# Side-chain swaps in a minibinder against Bradyrhizobium GcrA

Target, the GcrA cell cycle regulator (possibly a single domain of it): MSPASGRRQHDNMKASKPKEWSDLERRKLSAMSRRRYGAAEIAAALRRHVGSVKRMAREMGLLLKK

Starting minibinder, 84 residues: SLTPEEYYDAESDEYFDIGSSSDVSLEEALEMFRRAARRLERHAERHRRNGEPEWEEAARRALRQARNAVVRLREMIAEERAAQ

Computed backbone of the complex, before any changes:
């Protein structure tokens, strides 16, 4: 029985974001906060969950529009 | 029962929710976070004295978040005043 090598793929690793935030992401969060964007808008721009955006903003001391 | 992290994260979430309200000025938010930082420092020290290191760590994380908010709010207030 031959292994089904064509069925395995590694694309799902590229589709998910790492738990750790990059410097670029943190800078974009900060910039969007200064422009008074809300957590949902920032989450969409970064392709991260809203809860993750809120937690990172808290860590950075950033207030997000409600 | 909540972990120490969950407990202080919930408290910190509440401060950030209040500070983000359109009914709260930057100066009012600043005073709230300054008060929160003073309270959290007392809580962290009490946890230290009581030998509760996981609780102390969680309180100090929340303290850092409040202190970061104070720094950011001071910057925002200064920017606002410079723009007037």
């Amino acid at each position: 029985m031959s292994p089904a090598s064509g069925r395995r793929q590694h694309d799902n690793m590229k589709a998910s974001k790492p738990k750790e935030w990059s410097d670029l992401e943190r800078r974009k969060l900060s910039a969007m906060s200064r422009r008074r964007y809300g957590a949902a808008e920032i989450a969409a721009a970064l392709r991260r969950h809203v809860g993750s955006v809120k937690r990172m903003a808290r860590e950075m001391g950033l207030l997000l529009k409600k | 029962s909540l972990t120490p992290e969950e407990y202080y994260d919930a408290e910190s979430d509440e401060y950030f929710d209040i500070g983000s309200s359109s009914d709260v000025s930057l100066e009012e938010a600043l005073e709230m976070f300054r008060r929160a930082a003073r309270r959290l420092e007392r809580h962290a020290e009490r946890h230290r004295r009581n030998g509760e290191p996981e609780w102390e760590e969680a309180a100090r994380r929340a303290l850092r978040q409040a202190r970061n908010a104070v720094v950011r709010l001071r910057e925002m207030i200064a920017e606002e005043r410079a723009a007037q």

The target site combines helical residues (R34, R55, R58, E59, M60) with loop residues (R36, G61 to L64, K66). It is rich in positive charge, with a hydrophobic stretch at L62 to L64, and the binder meets it mainly through helices 1 and 3. All structures here are computed, so every effect on binding is a prediction rather than a measurement.

Each variant is made from, and compared with, the parent, meaning the best design so far. Swaps always refer to binder residues.

## G19Q and N68T

G19 in helix 1 grazes target L63, while N68 in helix 3 hydrogen-bonds to the backbone of target E59 and rests against M60. The variant is expected to be a far weaker binder. It has no reliable placement on the target, perhaps because threonine cannot reach the backbone or because glutamine crowds the loop.

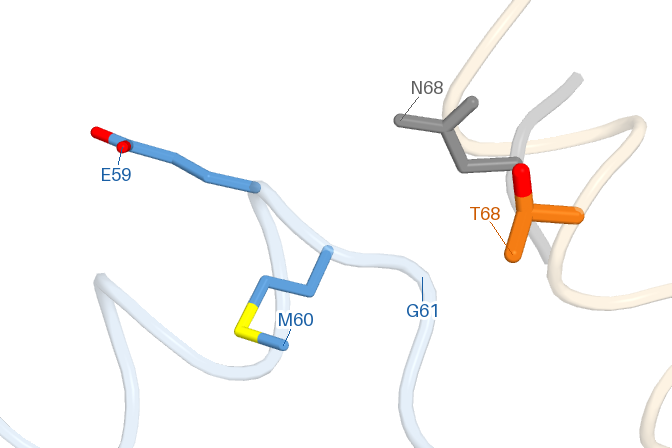
N68T beside target E59, M60 and G61, with the old side chain gray, the new one orange and target residues blue. In every panel, a dashed line is a polar contact in that particular model; the text follows the consensus of the predictions, so the two can differ.

## F16L and A69L

F16 in helix 1 lies across target R58, G61 and L63, and A69 in helix 3 meets the same glycine. Leucine at both positions is predicted to be severely damaging. No dependable complex emerges, and either the lost ring or the added bulk at position 69 could be responsible.

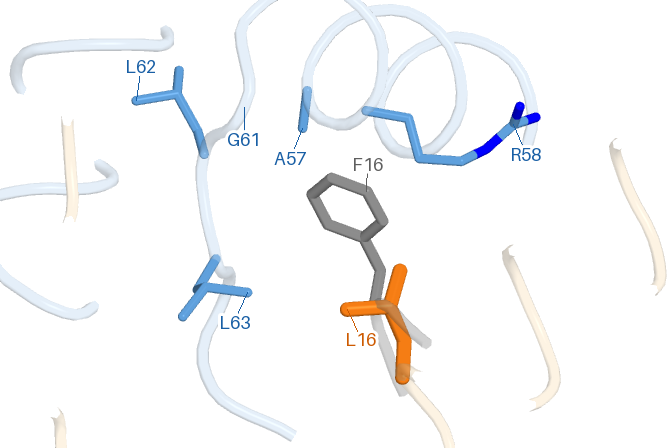
F16L, overlaid on the parent's pose, with target A57 to L63.

## D9N and A69L

D9 in helix 1 makes only glancing contact with target R58, and A69 sits against target G61. These swaps are expected to hurt. N9 contacts target R55, and L69 contacts target R58, G61 and L62, but the binder shifts. Helix 1 picks up target K54, while F16, S20 and R72 lose their packing against target G61, K66 and L62, respectively. The larger leucine plausibly pushes the binder out of its close fit.

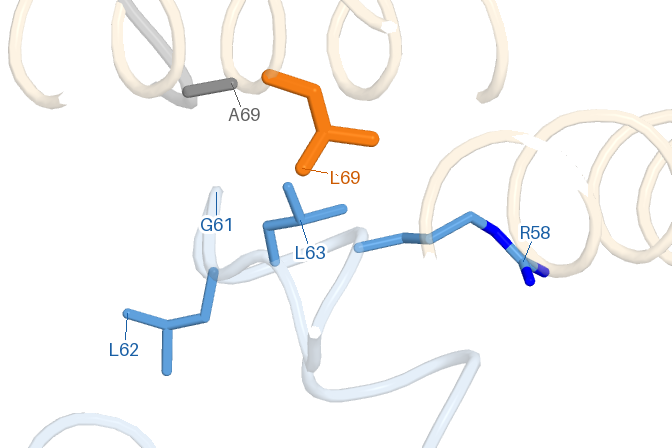
A69L with target R58, G61, L62 and L63.

## F16V and G19R

Both positions face target L63, which F16 covers along with R58 and G61, and which G19 only brushes. A much weaker binder is expected. The model cannot settle on a bound arrangement; valine may be too short to replace the ring, and arginine adds bulk and positive charge near a basic surface.

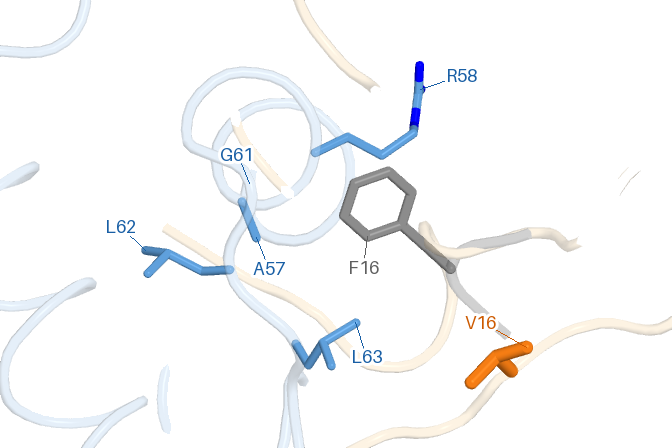
F16V, overlaid on the parent's pose, with target A57 to L63.

## D9F and S12V

D9 and S12, a turn apart on helix 1, each lightly touch target R58. Swapping them for phenylalanine and valine is expected to hurt badly. With no trustworthy pose, the cause is uncertain, but hydrophobic side chains probably make poor neighbors for the arginine's charged tip.

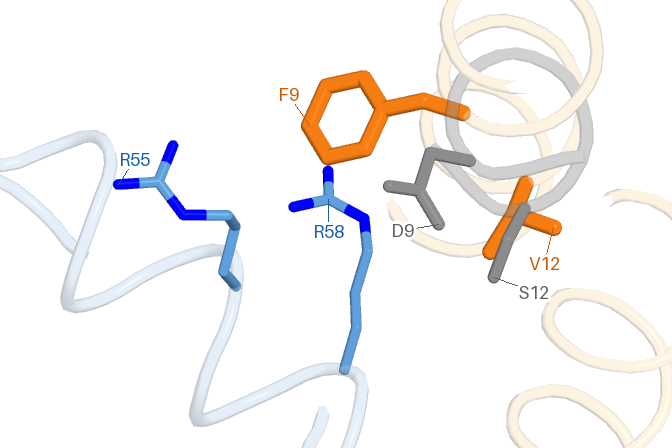
D9F and S12V with target R55 and R58.

## D13W and E79Y

D13 in helix 1 packs against target R58 and forms a salt bridge with it, and E79 in helix 3 pairs with target R34. The aromatic replacements are predicted to be highly damaging. The binder's position becomes uncertain, plausibly because both helices lose a charge pair.

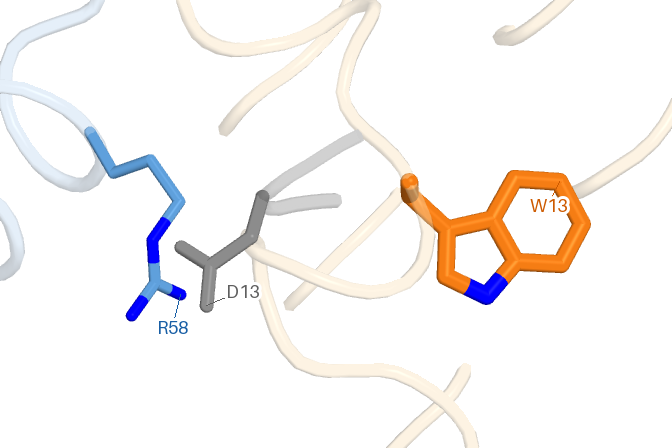
D13W, overlaid on the parent's pose, with target R58.

## N68F and A69R

These neighbors in helix 3 fit against target E59 to G61, with N68 supplying a hydrogen bond to the backbone. The variant is expected to be a far weaker binder, and it yields no convincing complex. Phenylalanine cannot make that bond, and arginine may not fit where alanine does.

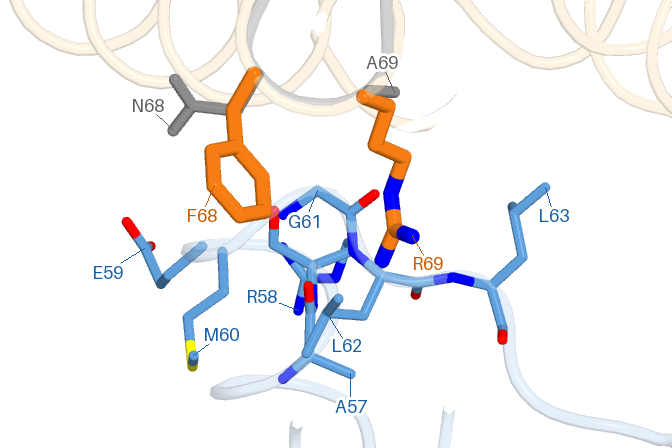
N68F and A69R, overlaid on the parent's pose, with target A57 to L63.

## F16L and L73A

F16 and L73 press on target L63 from helices 1 and 3. Shrinking both is predicted to be very damaging. No clear binding mode remains, which suggests that the target leucine needs this hydrophobic cover, although the two swaps cannot be separated.

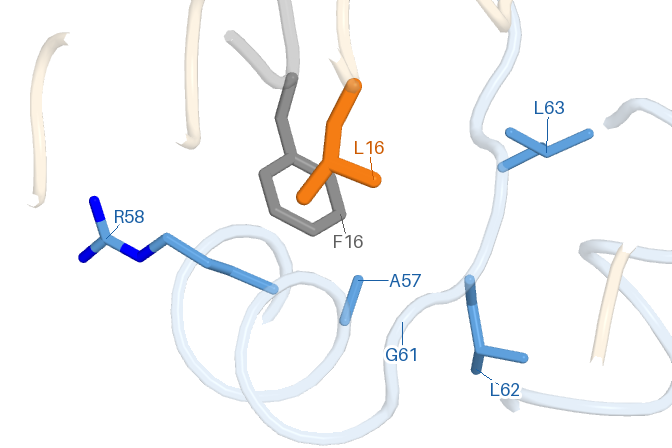
F16L with target A57 to L63.

## F16Q and G19L

Glutamine replaces the ring that spans target R58, G61 and L63, and leucine replaces the glycine at the edge of that patch. The pair is expected to hurt greatly. The variant docks unreliably, so a hydrophobic side chain one turn along apparently does not substitute for the ring.

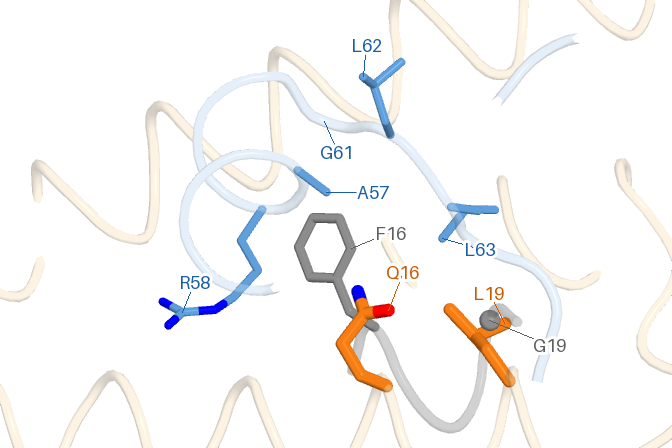
F16Q and G19L, overlaid on the parent's pose, with target A57 to L63.

## D13E and Q65K

D13 pairs with target R58, while Q65 in helix 3 lies against target R58 and E59 and hydrogen-bonds to the latter. This variant is expected to be a much weaker binder. Its contacts cannot be assigned with confidence. Lysine may be repelled by the arginine, or the longer acid may misalign the salt bridge.

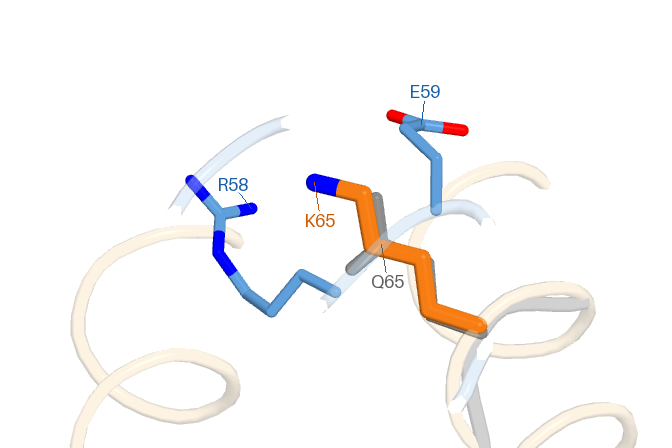
Q65K, overlaid on the parent's pose, with target R58 and E59.

## D9E and H43D

D9 scarcely reaches target R58, and H43 in helix 2 has no lasting contact with the target. The swaps are predicted to be advantageous, and this variant replaces the starting design as the parent. E9 forms salt bridges with target R55 and R58, and F16 adds contact with target L62. Glutamate's extra methylene probably brings the charge within reach of the arginines. D43 stays off the interface, though an indirect contribution is possible.

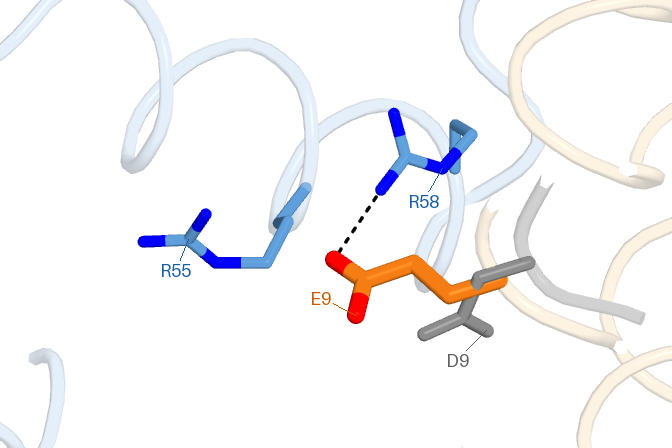
D9E with target R55 and R58.

## E9D and G19A

E9, which bridges target R55 and R58, returns to aspartate, and G19, at the fringe of target L63, gains a methyl group. The combination is predicted to be tolerated, with essentially no change, so the parent stays. D9 keeps a salt bridge only to target R58, A19 just grazes target L63, and F16 loses target L62. Either the acid's length matters little here, or alanine offsets the cost of shortening it.

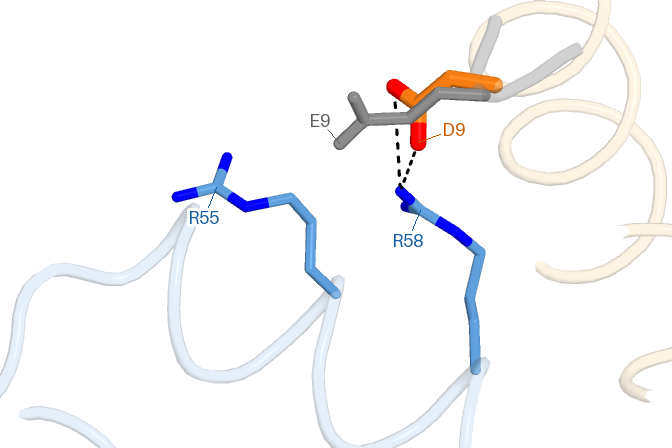
E9D with target R55 and R58.

## F16Y and Q65F

In the parent, F16 covers target R58 and G61 to L63, and Q65 hydrogen-bonds to target E59. These swaps are expected to hurt severely, and they leave no well-defined complex. Tyrosine keeps the ring but may bury an unpaired hydroxyl, while phenylalanine at position 65 gives up the hydrogen bond.

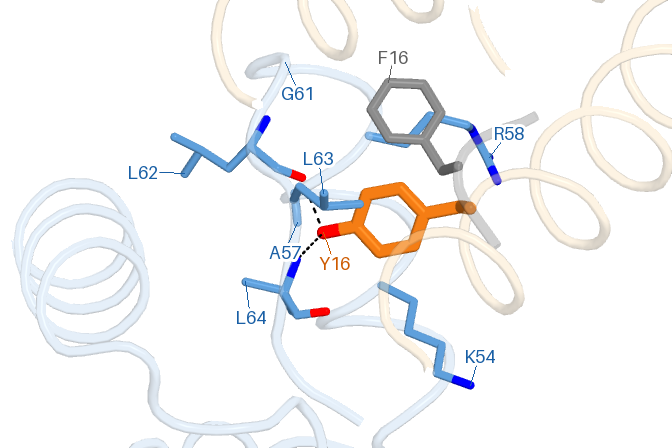
F16Y with target K54, A57, R58 and G61 to L64.

## G19A and L26F

G19 skims target L63, and L26 in helix 2 makes no consistent target contact. The variant is expected to be a stronger binder and becomes the parent. A19 now packs against target L63 and binder D17 pairs with target K54, while F16 loses target L62 and binder F33 loses target L63.

Alanine may fill a small gap and steady helix 1. F26 has no persistent target contact in this model, so any benefit may come through packing within the binder. Neither swap can be credited alone.

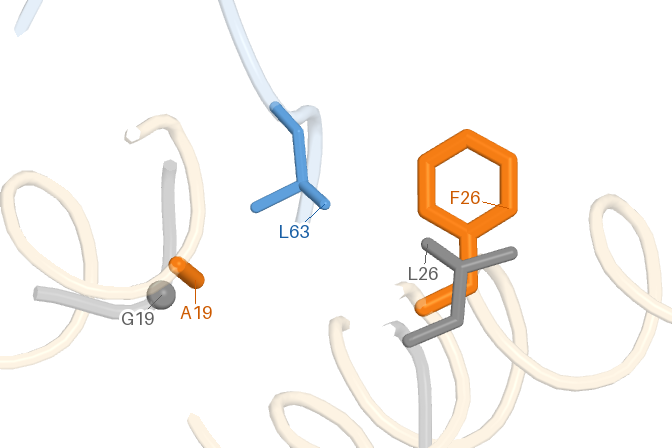
G19A and L26F with target L63.

## F16T and S20L

F16 rests on target R58, G61 and L63. Further along helix 1, S20 hydrogen-bonds to the backbone of target L64 and touches K66. Replacing both is predicted to be strongly damaging. The binder finds no reliable position, probably because threonine covers little of the loop and leucine lacks serine's hydroxyl.

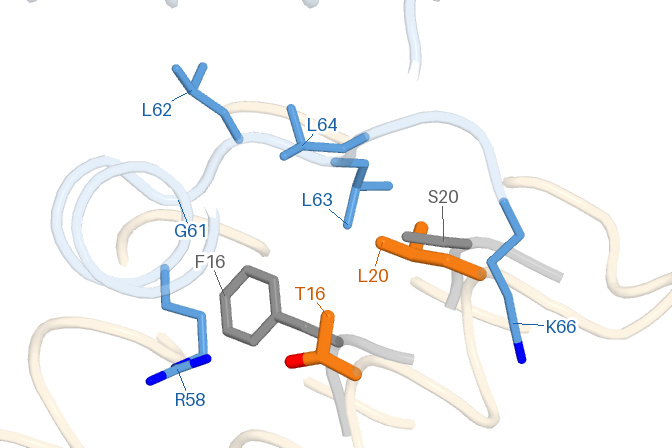
S20L and F16T, overlaid on the parent's pose, with target R58, G61 to L64 and K66.

## F16P and M76W

F16 is seated on the target loop, whereas M76 in helix 3 only brushes target R36 and L63. A far weaker binder is expected. No credible pose results. Proline removes the ring and probably distorts helix 1, so little can be inferred about tryptophan.

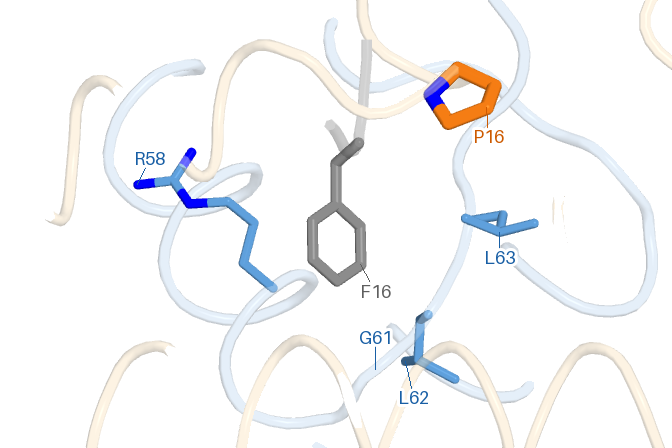
F16P, overlaid on the parent's pose, with target R58 and G61 to L63.

## E9P and R72E

E9 pairs with target R55 and R58, and R72 in helix 3 leans on target R34 and L62. The swaps are expected to hurt greatly, and the bound geometry is unresolved. An acid near target R34 looks reasonable, but proline removes salt bridges and may disrupt helix 1, which could mask any benefit.

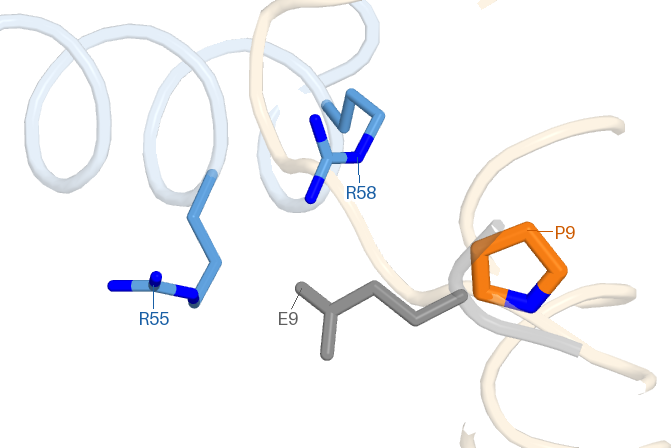
E9P, overlaid on the parent's pose, with target R55 and R58.

## S21D and R72N

S21, in the loop after helix 1, lightly touches target K66, and R72 lies against target R34 and L62. This pair is expected to help and is carried forward. N72 hydrogen-bonds to the backbone of target M60 and G61, while D21 still only grazes target K66. Binder N68 and A69 settle against target M60 and G61, respectively, and binder E75 gains a salt bridge to target R34, although D17 loses target K54.

Asparagine plausibly lets helix 3 sit closer while removing a positive charge beside target R34. D21 may add longer-range attraction, and the two effects are not isolated.

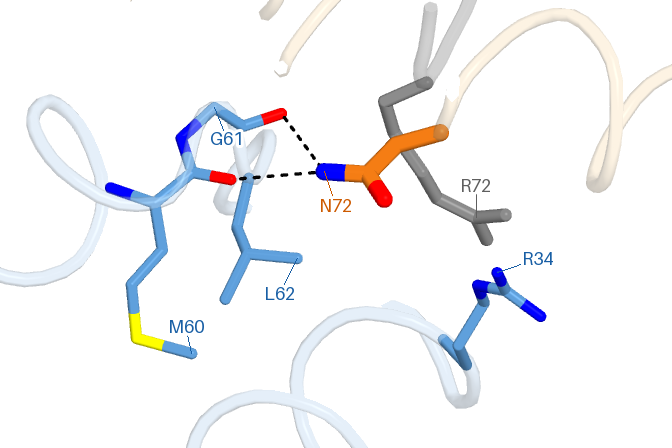
R72N with target R34, M60, G61 and L62.

## The final design and what the target favors

The best design carries D9E, G19A, S21D, L26F, H43D and R72N: SLTPEEYYEAESDEYFDIASDSDVSFEEALEMFRRAARRLERDAERHRRNGEPEWEEAARRALRQARNAVVNLREMIAEERAAQ

It is expected to be a far stronger binder than the starting design, and its interface is modeled with confidence. In this complex, E9 pairs with target R58 alone, F26 reaches target R36, and M76 rests against target R34.

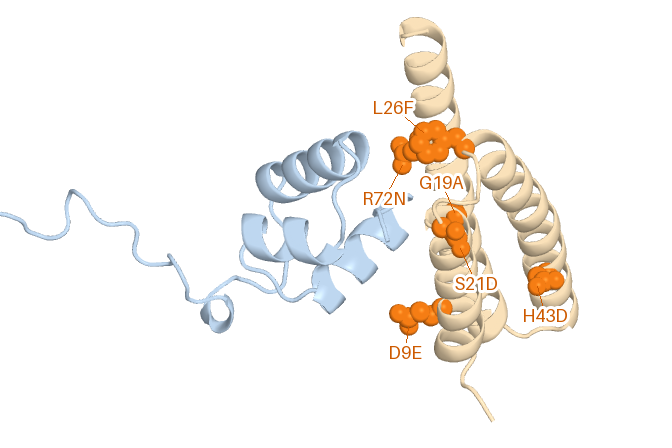
The final complex, with the target pale blue, the binder pale orange and side chains that differ from the start as orange spheres.

The predictions favor a close hydrophobic fit around target G61 to L63, built from the binder's F16 ring, L73 and small side chains at positions 19 and 69. Around it, they favor neutral polar residues: S20, N68 and N72 bond to the target backbone, and Q65 bonds to target E59. Acids complete the interface, with positions 9 and 13 facing target R58 and positions 75 and 79 facing target R34.

They disfavor replacing F16, placing large side chains at 19 or 69, removing the hydrogen bonds or charge pairs, adding positive charge near the target's arginines, and putting proline in helix 1. Because every variant carries two swaps, these preferences are inferred from combinations.